The target was a bacterial PTS EIIA type-2 domain-containing protein.

Target sequence: MQLKISEYLRPEAIIMEIKAKDKIAAINELVDHMVRNKLVSNGEEFVKALAKRENLESTGIGDGIAIPHARTNAVEDLILAFARSPKGIDFSSIDGKPSHIIFLIASPEGKKSEYIMALAKLSRFLRKHAVRELLRNAKDPVDVMDIVKKNEE

Starting minibinder sequence: SEEEELEEAKRLARKALKLSKEYAEIKKAGGDDSLYPETKKAMEELKEQLKKVGLEEFAEVVEEFIYRLKRRPISVAEIMEELAEALEGK

All structures and effects on binding described here were computed, not measured in a laboratory.

## Variant 1: position 58

Tyrosine was put in place of the binder's Phe58, which lay against target Ser113, Ile116 and Met117. Upon this substitution, the complex was predicted to form as readily as before. Tyr58 hydrogen-bonded to Ser113 but left Ile116, perhaps an even trade.

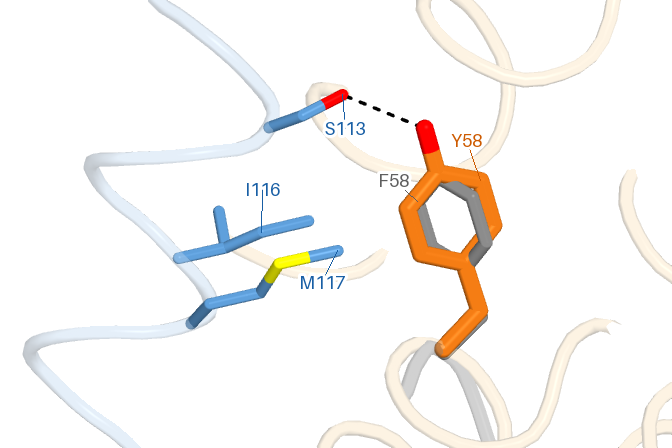
Tyrosine in place of Phe58 near target Ser113, Ile116 and Met117, with the old side chain gray, the new one orange and target residues blue. Here and below, any dashes link polar atoms that lie close in one sampled model; the text goes by what most predictions agree on, which may be fewer bonds.

## Variant 2: position 82

Lysine went in place of binder Glu82, which formed salt bridges with target Arg71 and Lys112 and touched Ile116. Predicted affinity was far lower than for the starting design. Lys82 still reached Ile116, but brought a positive charge beside target Arg71, probably turning attraction into repulsion.

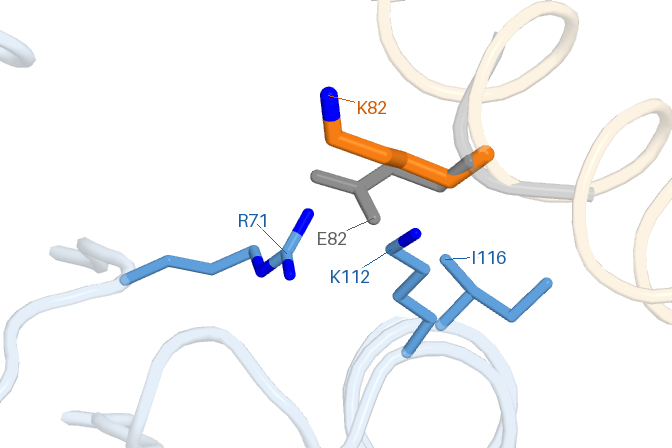
Lysine in place of Glu82, with target Arg71, Lys112 and Ile116.

## Variant 3: position 74

Histidine stood in place of binder Ile74, which rested on target Leu56 and Glu57 and hydrogen-bonded to the latter through its backbone. Relative to the starting design, the modelled association was essentially unaltered. His74 kept these contacts, suggesting that they did not require isoleucine.

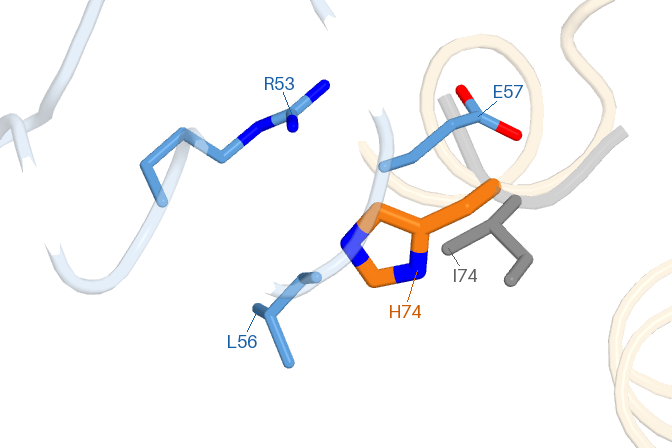
Histidine in place of Ile74, with target Arg53, Leu56 and Glu57.

## Variant 4: position 74

Glycine in place of binder Ile74 removed the side chain lying on target Leu56 and Glu57. Owing to this substitution, the predicted complex strengthened, and the variant became the best design so far. The backbone hydrogen bond survived, while binder Arg72 gained a salt bridge to target Glu57 and lost contacts with Ser58 and Gly60. The neighboring loop may have resettled, but the contacts did not clearly explain the gain.

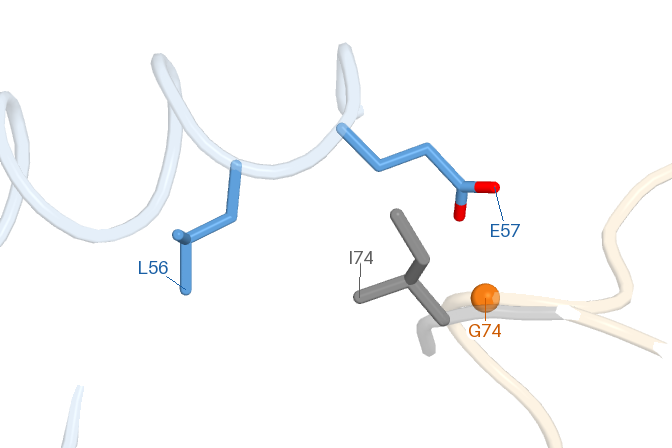
Glycine in place of Ile74, with target Leu56 and Glu57.

## Variant 5: position 68

Tryptophan was put in place of binder Arg68, which hydrogen-bonded to target Ser123 and lay against the like-charged Arg127. Upon this substitution, the modelled complex formed more readily, and the tryptophan was carried forward. Trp68 kept a hydrogen bond to Ser123 and contact with Arg127, and also covered target Ile61 and Ile94. The indole probably helped by burying nonpolar surface and removing repulsion while still offering a hydrogen-bond donor.

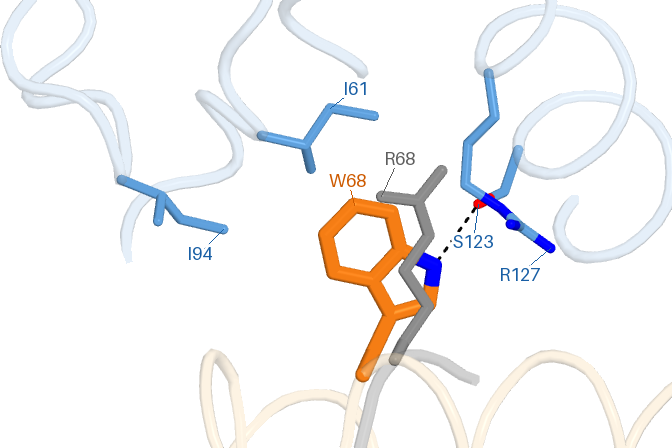
Tryptophan in place of Arg68, with target Ile61, Ile94, Ser123 and Arg127.

## Variant 6: position 67

Phenylalanine went in place of binder Tyr67, which leaned on target Arg127. Predicted affinity was similar to that of the best design so far, which kept its tyrosine. Phe67 also met Arg127, so the hydroxyl seemed dispensable.

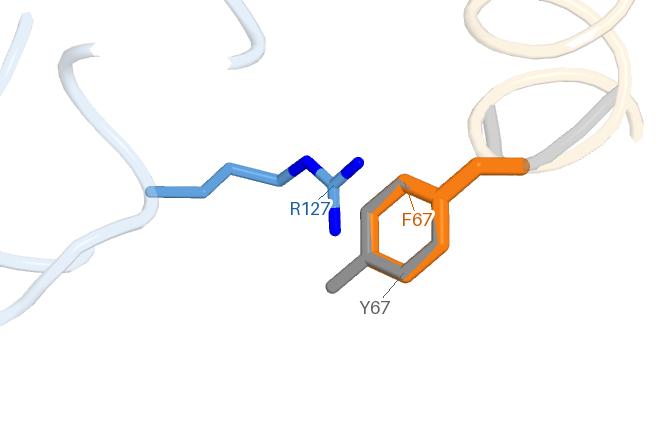
Phenylalanine in place of Tyr67, with target Arg127.

## Variant 7: position 60

Glutamine stood in place of binder Glu60, which only grazed target Gln2 and Arg124. Relative to the best design so far, this did not appreciably alter the computed association. Gln60 hydrogen-bonded to Arg124 through its backbone, and the charge at this peripheral position appeared to matter little.

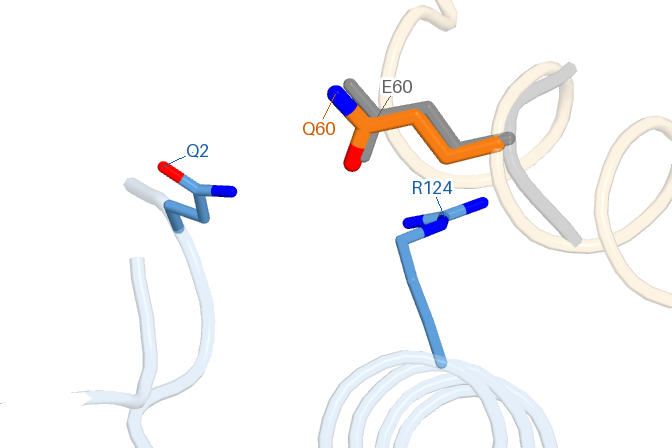
Glutamine in place of Glu60, with target Gln2 and Arg124.

## Variant 8: position 57

Glycine was put in place of binder Glu57, which touched target Gln2 and Met117 and hydrogen-bonded to the backbone of Leu3. The predicted complex stayed about as stable as before. Gly57 merely brushed target Met1 and Met117, so the glutamate's contacts were apparently not essential.

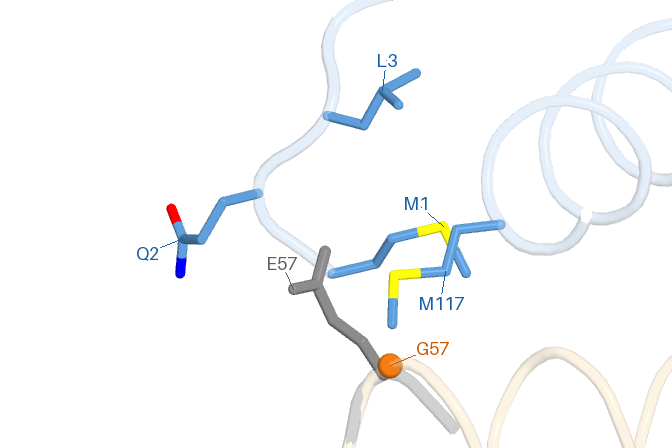
Glycine in place of binder Glu57, with target Met1, Gln2, Leu3 and Met117.

## Variant 9: position 82

Phenylalanine went in place of binder Glu82, the partner of target Arg71, Lys112 and Ile116. Upon this substitution, the complex was expected to form about as readily. Phe82 lay against target Arg71, Tyr115 and Ile116, while binder Glu78 and Ile79 lost contacts nearby. Nonpolar packing may have just offset these losses and the missing salt bridges.

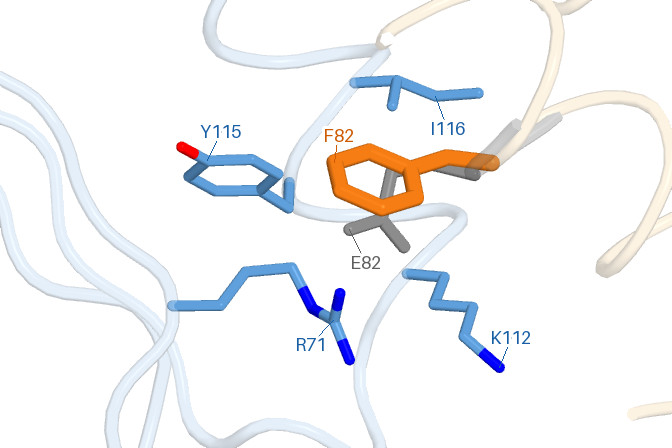
Phenylalanine in place of Glu82, with target Arg71, Lys112, Tyr115 and Ile116.

## Variant 10: position 82

Isoleucine stood in place of binder Glu82, which bridged target Arg71 and Lys112 beside Ile116. Predicted affinity was higher, making this the best design so far. Ile82 nestled against all of these and Tyr115, and the backbone of binder Lys90 gained a hydrogen bond to Lys112, although binder Glu85 lost its salt bridge there. The site seemed to reward a compact hydrophobic group, which fitted with less disturbance than phenylalanine and without the repulsion of lysine.

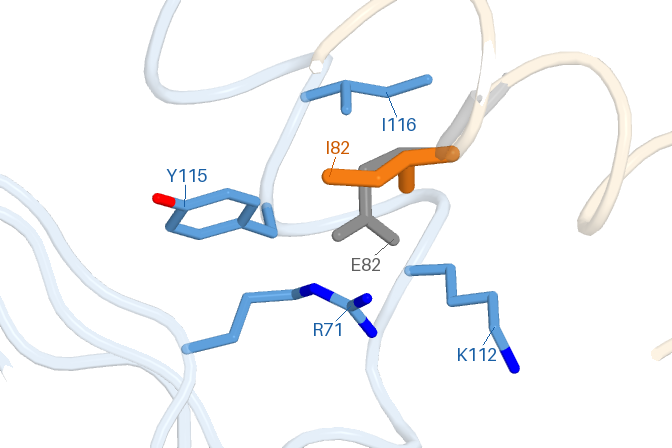
Isoleucine in place of Glu82, with target Arg71, Lys112, Tyr115 and Ile116.

## Variant 11: position 67

Phenylalanine in place of binder Tyr67, the neighbor of target Arg127, was tried again, now alongside Ile82. Relative to the best design so far, the modelled association was about the same. Either ring lay on Arg127, again suggesting little role for the hydroxyl.

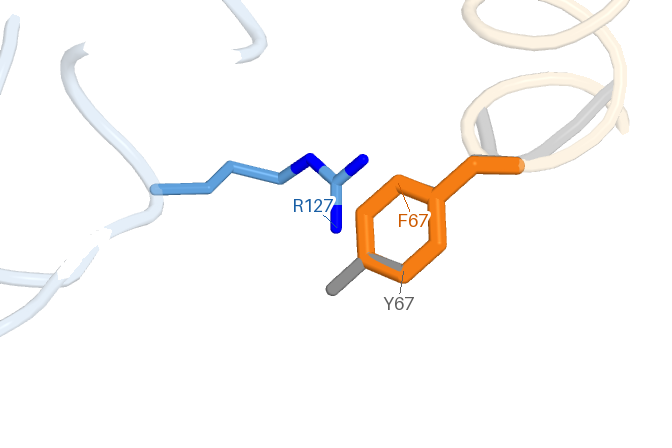
Phenylalanine in place of Tyr67, with target Arg127.

## Variant 12: position 71

Lysine was put in place of binder Arg71, which rested on target Ile94. With this substitution, the predicted complex held much as before. Lys71 kept the contact, presumably because both residues have a long aliphatic stem.

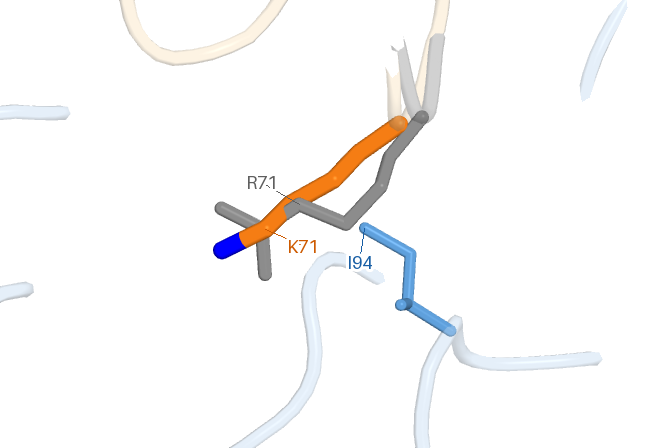
Lysine in place of binder Arg71, with target Ile94.

## Variant 13: position 64

Leucine went in place of binder Glu64, which touched target Ala120, hydrogen-bonded to Ser123 and formed salt bridges with Arg124 and Arg127. Upon this substitution, the modelled complex formed far less readily. Leu64 met only Ala120 and Ser123, and binder Glu57, Phe58 and Phe65 lost contacts along the same helix. The carboxylate had probably anchored that helix in a way nonpolar packing could not.

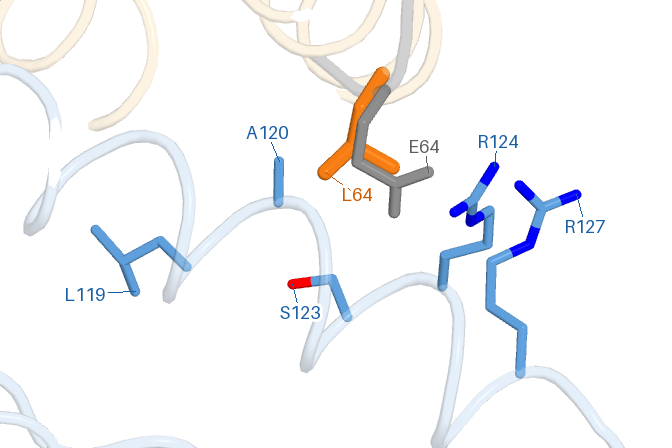
Leucine in place of Glu64, with target Leu119, Ala120, Ser123, Arg124 and Arg127.

## Variant 14: position 78

Methionine stood in place of binder Glu78, which formed a salt bridge with target Arg53. Predicted affinity was similar to that of the best design so far. Met78 lay along target Arg53 and Leu56, and this packing may have compensated for the lost ion pair.

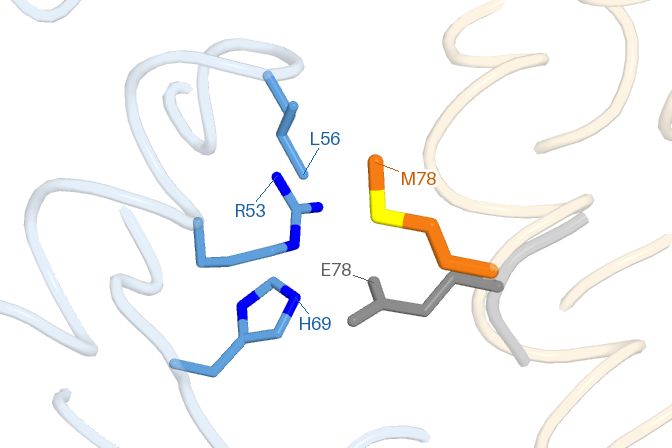
Methionine in place of Glu78, with target Arg53, Leu56 and His69.

## Variant 15: position 57

Isoleucine was put in place of binder Glu57, which contacted target Gln2, Met117 and the Leu3 backbone. Relative to the best design so far, this weakened the predicted association. Ile57 touched only Met117, while binder Phe58 lost Met117 and binder Phe65 lost Leu119. Since glycine had been tolerated, the likelier cause was branched bulk shifting the helix, rather than the missing hydrogen bond.

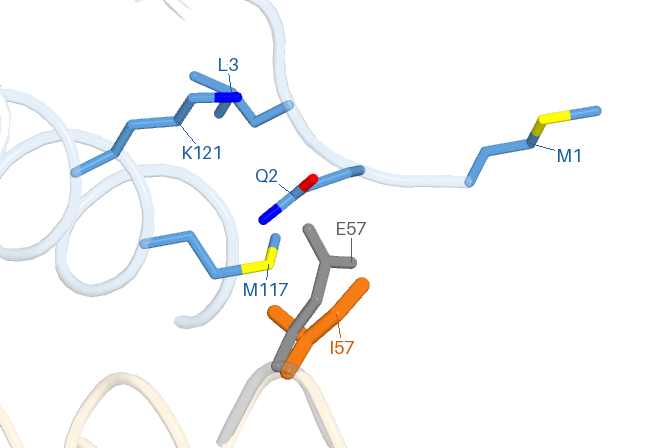
Isoleucine in place of binder Glu57, with target Met1, Gln2, Leu3, Met117 and Lys121.

## Variant 16: position 90

Phenylalanine went in place of the binder's terminal Lys90, whose backbone hydrogen-bonded to target Lys112. The computed complex remained about as stable. Phe90 found no lasting contact with the target, so the terminal bond probably contributed little.

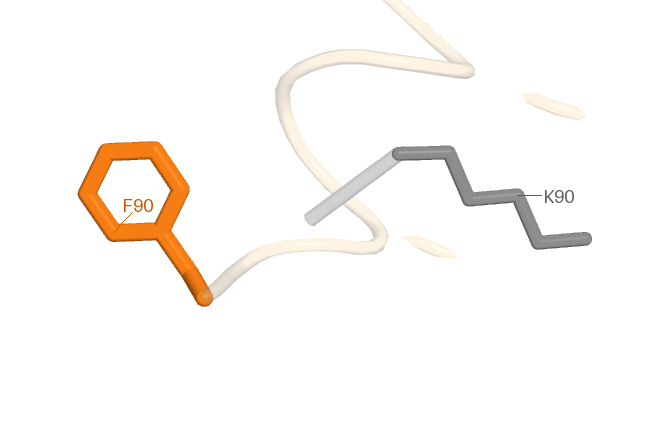
Phenylalanine in place of Lys90, with the old binder laid onto the new pose and no target residue near enough to draw.

## Variant 17: position 74

Lysine stood in place of binder Gly74, whose backbone hydrogen-bonded to target Glu57. Upon this substitution, the complex was predicted to form as readily, and glycine was retained. Lys74 kept the bond and lay on target Leu56 and Glu57. Glycine's earlier advantage therefore seemed not to be simply a matter of size, and the backbone bond was the constant feature here.

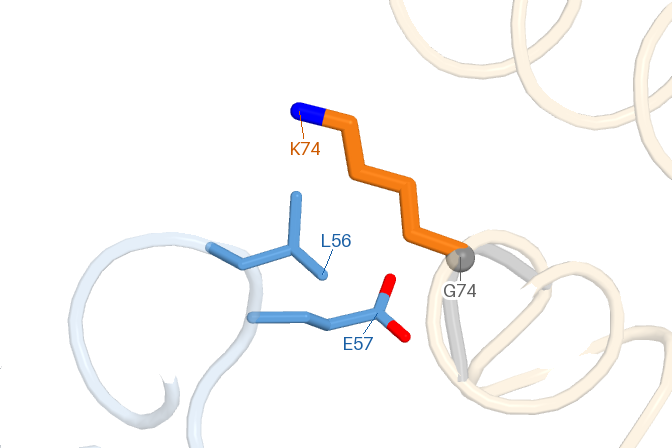
Lysine in place of Gly74, with target Leu56 and Glu57.

## Variant 18: position 64

Arginine was put in place of binder Glu64, the partner of target Ser123, Arg124 and Arg127. Predicted affinity was far lower than for the best design so far. Arg64 touched Ala120 and faced the like-charged Arg124, and neither it nor binder Trp68 hydrogen-bonded to Ser123. Because neutral leucine had also fared badly, losing the carboxylate was the likely common cause, with repulsion a possible addition.

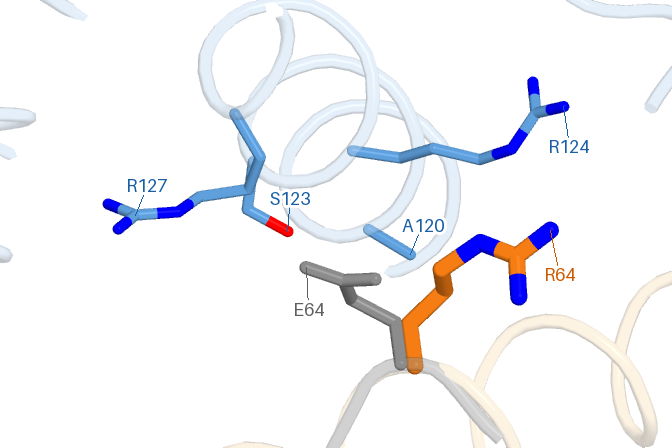
Arginine in place of Glu64, with target Ala120, Ser123, Arg124 and Arg127.

## What the predictions favored

The best design overall was variant 10, with glycine in place of Ile74, tryptophan in place of Arg68 and isoleucine in place of Glu82. It was predicted to bind far better than the starting design, through a confidently modelled interface.

Final sequence: SEEEELEEAKRLARKALKLSKEYAEIKKAGGDDSLYPETKKAMEELKEQLKKVGLEEFAEVVEEFIYWLKRRPGSVAEIMEILAEALEGK

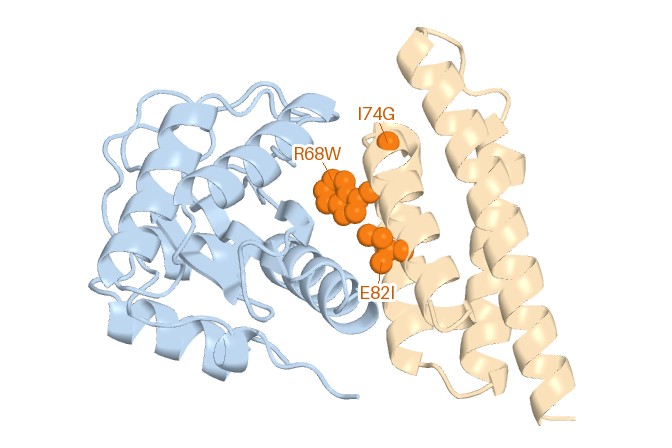
The final complex, with the target pale blue, the binder pale orange and side chains that differ from the start as orange spheres.

The predictions favored a binder with glutamate at 64, facing target Ser123, Arg124 and Arg127; tryptophan at 68, covering Ile61 and Ile94; and a compact hydrophobic residue at 82, beside Tyr115 and Ile116. Position 74 supplied a backbone hydrogen bond to target Glu57, with glycine or lysine doing comparably well.

Binder Phe58, Val61, Phe65, Ile79 and Leu83 covered the target helix around Ile116 to Ala120, while binder Arg72 and Ser75 hydrogen-bonded to the target's Glu57 region. Of these, only Phe58 was varied, and it accepted tyrosine. Positions 60, 67, 71, 78 and 90 also tolerated the substitutions tried.

The models argued against giving up the carboxylate at 64, placing branched bulk at 57, and setting positive charges against the target's arginines, as at 64, 68 and 82.